User: How can a binder cover exposed leucine and aromatic side chains when charged residues lie all around them? That is the problem at this site on a bacterial DUF1330 domain-containing protein.

Target: MALNPTQEQIQKLLQSGHEGPVAMVNLLTFKDKNSYLRYAAGVEKIGGEFGLKLLFWGDVVTTVIGEDVEFQTIAIMEYPSLQAFIEFASSKKYDAIKKHRIEGLESQFLVATKQLKPED

Starting minibinder, 65 residues: MTKEEFVRVEMRKLVKQGLDEFSAKALMFKILNDNGYLPKGLLSDEQVDENIELFQRVYKEVKAE

Backbone model:
Amino acid sequence: MALNPTQEQIQKLLQSGHEGPVAMVNLLTFKDKNSYLRYAAGVEKIGGEFGLKLLFWGDVVTTVIGEDVEFQTIAIMEYPSLQAFIEFASSKKYDAIKKHRIEGLESQFLVATKQLKPED
Amino acid sequence: MTKEEFVRVEMRKLVKQGLDEFSAKALMFKILNDNGYLPKGLLSDEQVDENIELFQRVYKEVKAE
């Protein structure tokens, strides 16, 4: 299973024209939960300098409509911009913890979204 | 309050919400960091393990209450 973006996927993201905050929706299937905890602890310590905010963490209870999903957890991280995401993902600090993500996950989907807010 | 006392108070809230051990431990890192119970900078592997062991012990004790 692919746990890293392809060059084509990164190019599509950067060419999207999206400006402003991006909510990165993670659909996670775990191989080793303790390894993933090491990764999550690292993200909590370093993510603030890149502006990361945890918007949502939820465990899948069940599939209500459609075929049963394989992912176990939905985690949504807000980045202040696409550039912030690239800077985080390219940083030496991220490189120091990336192995824990790779060891911890069986599979991952990562989807970039624009969070839409109701009109005030 | 001490770090362990704080972890126990917060873990009771998470267990009451129905979180399993893994999710509770993951959120506890955020809770501790937000409340100043973790040192600045990236934690060493040893520091992470010490915290995981503390969270695991407290989760099990609270769950058995």

Reply: It has to bury nonpolar surface while leaving polar groups with partners or water. Every structure and binding effect here comes from computation, not measurement. Each candidate is made from the running best and compared with it.

User: Binder K25, in helix 2, rests against target L37. Would K25→A be a step backward?

Reply: No, a large predicted step forward, and it becomes the running best. Alanine still meets target L37, and binder F22 gains contact with target Y36. A long, charged side chain probably suits this nonpolar spot poorly.

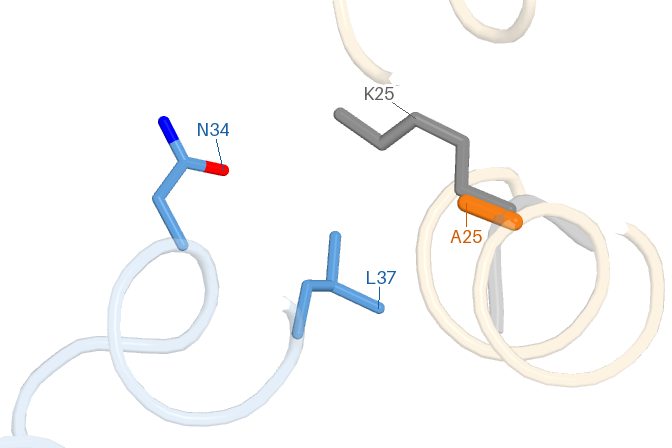
K25→A beside target N34 and L37, with the old side chain gray, the new one orange and target residues blue. The close-ups each come from a single predicted structure, whose polar contacts are dashed; the text follows the consensus of the predictions, so the two can differ.

User: Binder F22, in helix 2, nestles among target F30, K33, Y36, L37 and W57. How does F22→E affect the bound state?

Reply: It is greatly destabilised in the prediction, and the edit is dropped. No reliable binding arrangement emerges, plausibly because burying a carboxylate in this largely nonpolar pocket is costly.

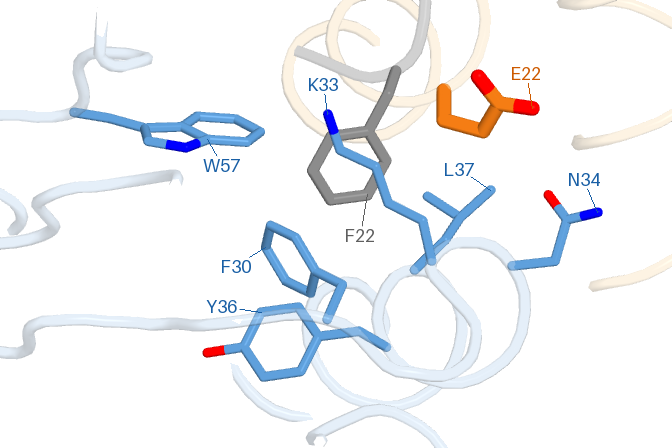
F22→E with target F30, K33, N34, Y36, L37 and W57.

User: Binder A25 touches target L37. Is A25→T bad news for binding?

Reply: Neither good nor bad, as modelled, so alanine stays. Threonine keeps that contact, suggesting that another small, uncharged side chain serves equally well.

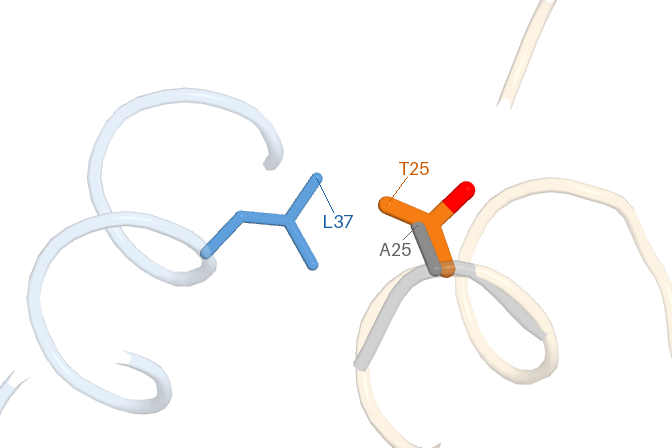
A25→T beside target L37.

User: Back to binder F22 and its pocket of target F30, K33, Y36, L37 and W57. Is the F22→N candidate a weaker or stronger partner?

Reply: Weaker, by prediction, so phenylalanine remains. Asparagine touches only target K33 and L37, although the backbone of binder D20 gains a hydrogen bond to target D59. A small amide probably cannot cover the pocket's aromatic walls.

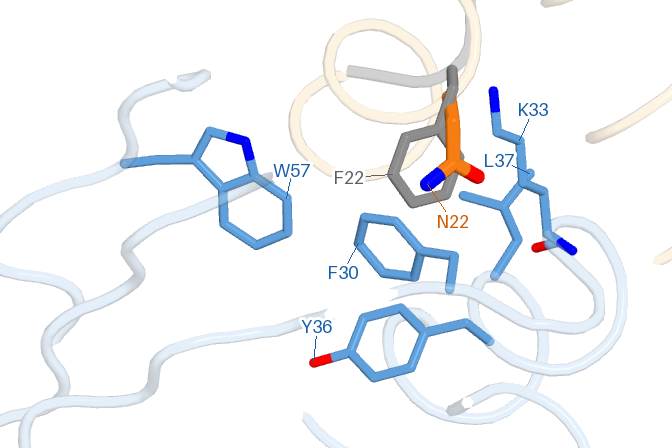
F22→N with target F30, K33, Y36, L37 and W57.

User: Binder loop residue L42 lies against target G42, I46 and I97. Would L42→V set the binder back?

Reply: No, the prediction is more like standing still, and leucine stays. Valine only grazes target K45 and I46; the contacts do not explain why the lost packing costs so little.

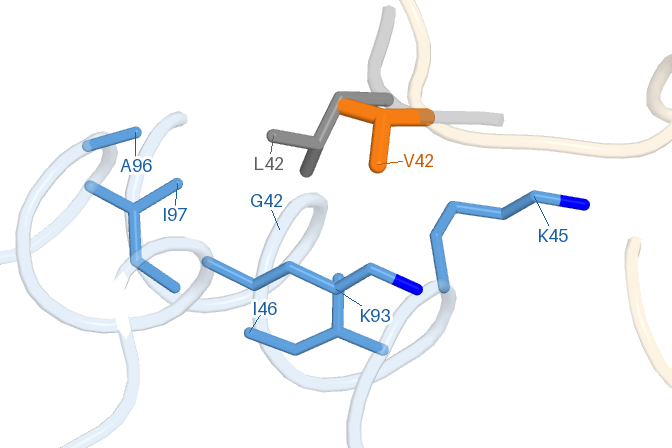
L42→V with target G42, K45, I46 and I97.

User: What is the impact on the bound state of F22→W, which enlarges the binder ring lying among target F30, K33, Y36, L37 and W57?

Reply: The modelled complex is strongly destabilised, and the edit is not kept. Tryptophan reaches the same residues and hydrogen bonds to the backbone of target K33, while binder F29 gains target L37. But binder S23 loses its hydrogen bond and packing with target W57, and binder A25 loses target L37. The bulkier ring seems to displace its neighbours.

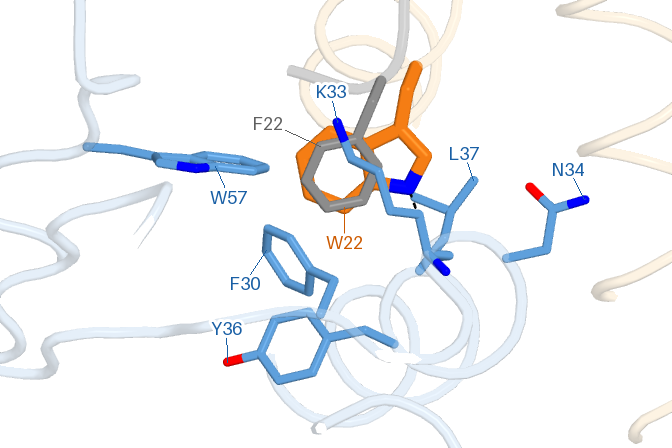
F22→W with target F30, K33, Y36, L37 and W57.

User: F22→S/D49→T changes that same pocket residue along with binder D49, in helix 3, which forms a salt bridge with target R38. Is that bad news?

Reply: Yes, very bad news for predicted binding, and neither edit is kept. The binder finds no dependable placement. Emptying the pocket and removing the charge pair could both contribute, but their shares cannot be separated.

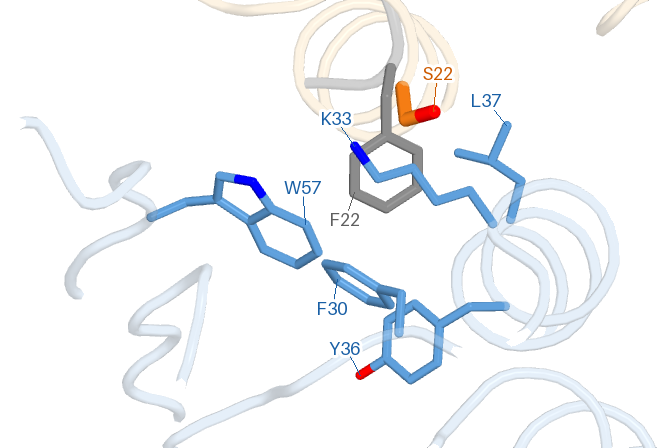
F22→S with target F30, K33, Y36, L37 and W57.

User: Binder Q47, in helix 3, has no lasting contact with the target. Does Q47→E make a weaker or stronger partner?

Reply: Apparently neither, as computed, so the running best stands. Glutamate also stays clear of the target, which is probably why its charge matters little.

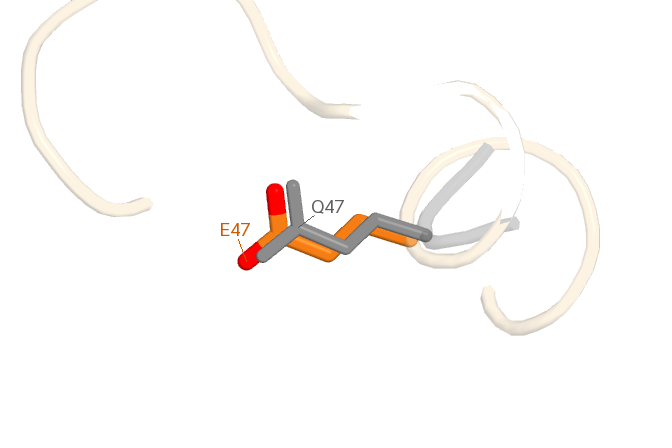
Q47→E, with no target residue near enough to be drawn.

User: Binder L38, in a loop, just brushes target K45. Would L38→D be a step backward?

Reply: Yes, predicted binding worsens, and leucine is retained. Aspartate likewise only brushes target K45, forming no salt bridge, while binder L43 gains contact with that lysine. These contacts leave the loss unexplained, but a nearby opposite charge is evidently no guarantee of benefit.

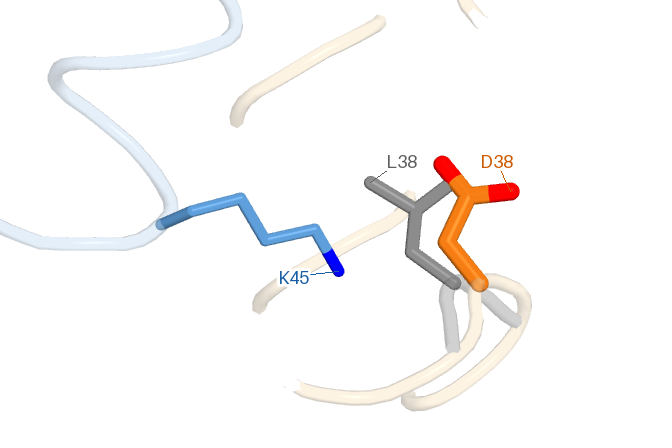
L38→D beside target K45.

User: Binder V48, in helix 3, sits against target R38 and A41. How would you characterise the effect of V48→Q on the bound state?

Reply: It is predicted to be much less stable, so the edit is dropped. Glutamine still touches target R38 and hydrogen bonds to its backbone, but loses A41. The longer side chain may be too large for this spot.

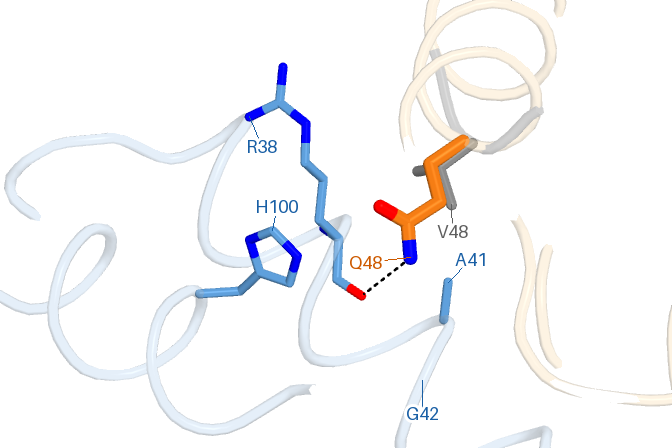
V48→Q with target R38, A41, G42 and H100.

User: Binder loop residue D20 lies close to target D59, another negative charge. Is D20→S bad news for binding?

Reply: No, the prediction is good news, and this becomes the running best. Serine hydrogen bonds to target D59 through both its backbone and its side chain. Trading repulsion for a neutral donor is the likely benefit.

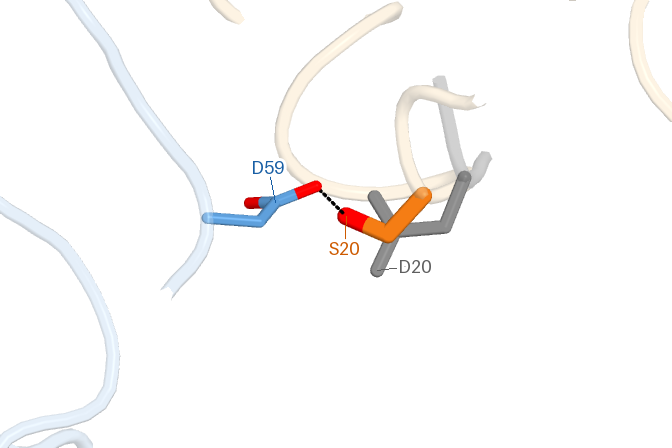
D20→S beside target D59.

User: Binder F22 still contacts target F30, K33, Y36, L37 and W57, and binder V48 contacts target R38 and A41. Is F22→L/V48→S a weaker or stronger partner?

Reply: Stronger, it appears from the prediction, and both edits carry forward. Leucine touches only target F30 and K33, and serine skims target R38 and A41. Reduced packing does not explain a gain, and this candidate alone cannot credit either edit.

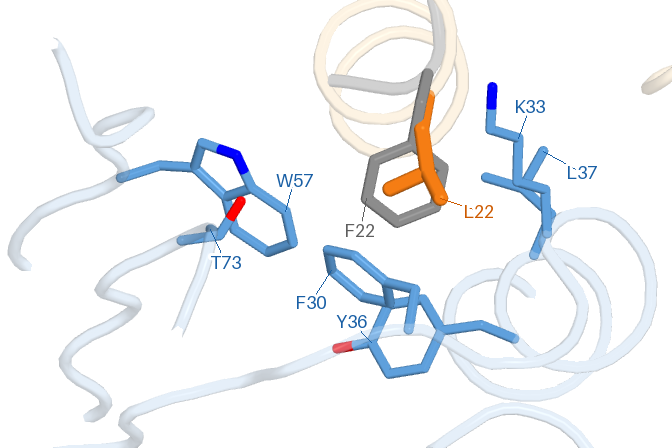
F22→L with target F30, K33, Y36, L37, W57 and T73.

User: Binder L22 now touches target F30 and K33, while binder loop residue S44 makes no persistent contact. Would L22→F/S44→T be a step backward?

Reply: No, predicted binding stands about still, and neither edit is adopted. Phenylalanine regains target Y36, L37 and W57, and threonine stays off the target. The wider coverage seems to add little, unless the two edits offset each other.

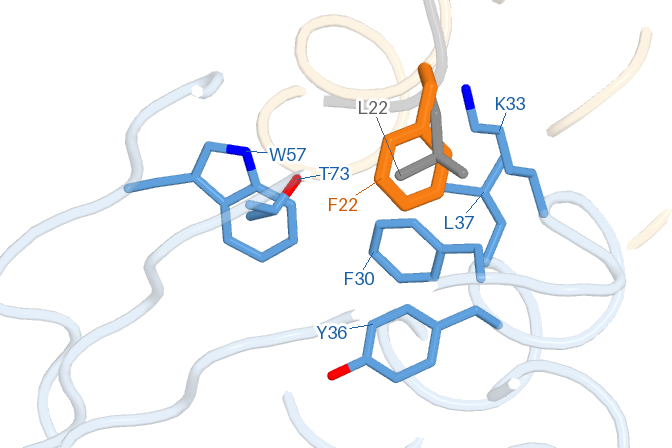
L22→F, from L22→F/S44→T, with target F30, K33, Y36, L37 and W57.

User: What does L22→F alone do to the bound state, replacing the binder leucine against target F30 and K33?

Reply: Its computed stability is essentially unaltered, so leucine stays. The ring again adds target Y36, L37 and W57, while binder N33 loses a hydrogen bond to target E44. Since both hydrophobic residues serve about equally here, V48→S probably supplies the earlier gain, perhaps because a smaller side chain lets helix 3 settle more comfortably.

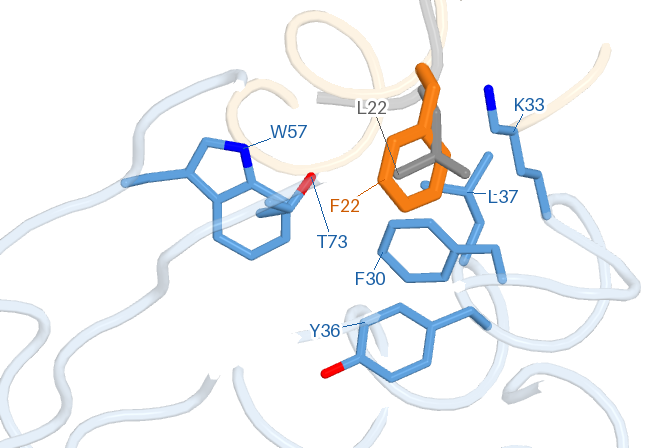
L22→F with target F30, K33, Y36, L37, W57 and T73.

User: Binder N33, in helix 2, lies against target E44 and K45 and hydrogen bonds to both, including the E44 backbone. Is N33→L bad news?

Reply: Yes, it is bad news for modelled binding, and asparagine stays. Leucine keeps only the packing with target E44. Elsewhere, binder K30 reaches target L54, the backbone of binder G41 bonds to target K45, and binder D34 is no longer near the like charge of target E44. These changes apparently cannot repay the lost amide hydrogen bonds.

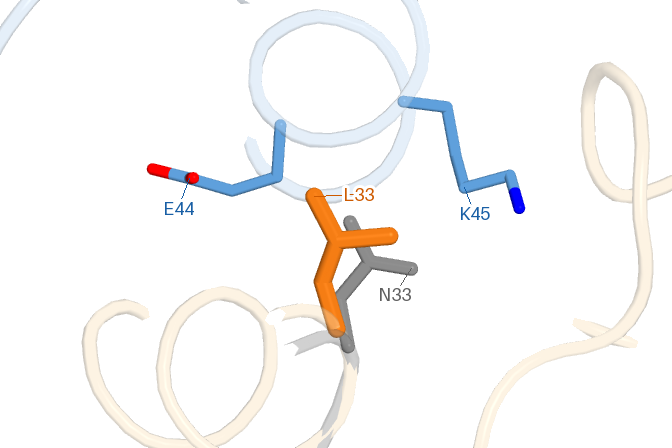
N33→L with target E44 and K45.

User: Binder K30, also in helix 2, leans on target E44. Is the K30→R candidate a weaker or stronger partner?

Reply: Neither, by prediction, so lysine remains. Arginine adds a salt bridge with target E44 and contact with target L54, and binder D34 no longer sits near E44. However, binder N33 loses packing and a hydrogen bond with that glutamate, so gains and losses may cancel.

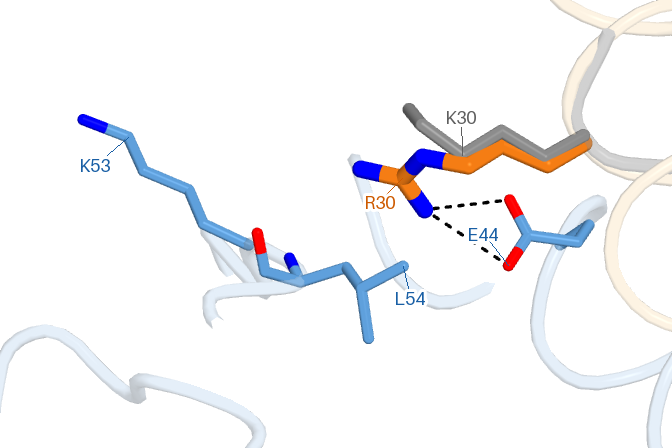
K30→R with target E44, K53 and L54.

User: Binder loop residue L19 lightly touches target D59, and binder L22 meets target F30 and K33. Would L19→A/L22→F be a step backward?

Reply: No, a predicted step forward, and both edits join the running best. Alanine still only grazes target D59, and phenylalanine recovers target Y36, L37 and W57. Binder L38 settles against target K45, while binder N33 loses a hydrogen bond to target E44 and its packing with E44 and K45. Because L22→F alone changes little, L19→A probably matters, by itself or together with the ring, though its contacts do not show why.

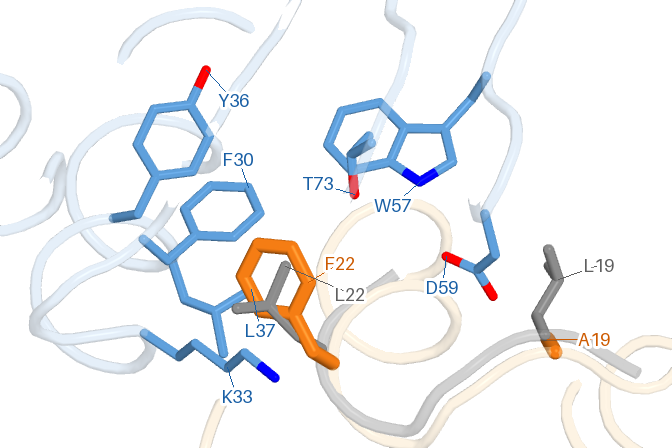
L19→A/L22→F with target F30, K33, Y36, L37, W57 and D59.

User: Binder F22 again fills its pocket, and binder K30 rests on target E44 and L54. What is the impact of F22→W/K30→D on the bound state?

Reply: It is severely destabilised in the prediction, and both edits are dropped. Tryptophan misses target Y36, and aspartate loses target L54 while placing a negative charge against target E44. Binder S20 loses its backbone hydrogen bond to target D59, although binder N33 regains packing with E44. Repulsion may contribute, but tryptophan alone is already very costly in an earlier candidate.

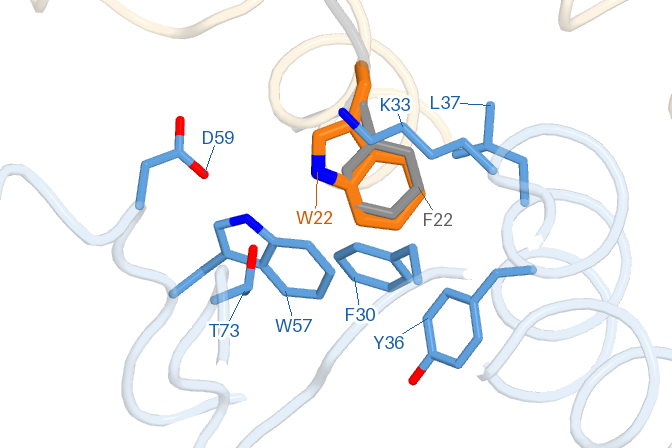
F22→W with target F30, K33, Y36, L37, W57 and D59.

User: Which design is best overall?

Reply: The one carrying L19→A/D20→S/K25→A/V48→S, which has a confidently modelled interface and is predicted to bind far better than the start.

Final sequence: MTKEEFVRVEMRKLVKQGASEFSAAALMFKILNDNGYLPKGLLSDEQSDENIELFQRVYKEVKAE

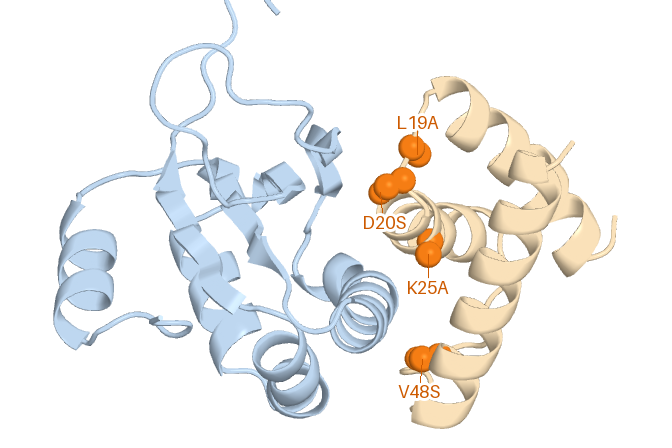
The whole final complex, with the target pale blue, the binder pale orange and the side chains that differ from the start as orange spheres.

User: What does this target want from a binder?

Reply: The predictions favor phenylalanine or leucine at binder position 22, in the pocket lined by target F30, Y36, L37 and W57, and disfavor glutamate, asparagine or the bulkier tryptophan there. They favor small, uncharged residues at several other binder positions: alanine or threonine at 25 against target L37, serine at 20 to hydrogen bond with target D59, and probably serine at 48 and alanine at 19.

At binder position 33 they prefer asparagine, which bonds to target E44 and K45, over leucine. The best design also keeps the salt bridge from binder D49 to target R38, though no candidate isolates its value. The predictions argue against lysine at binder position 25, glutamine at 48 and aspartate at 20 or 38, and possibly at 30. An added hydrogen bond or salt bridge seems to be worth little when it costs neighbouring contacts.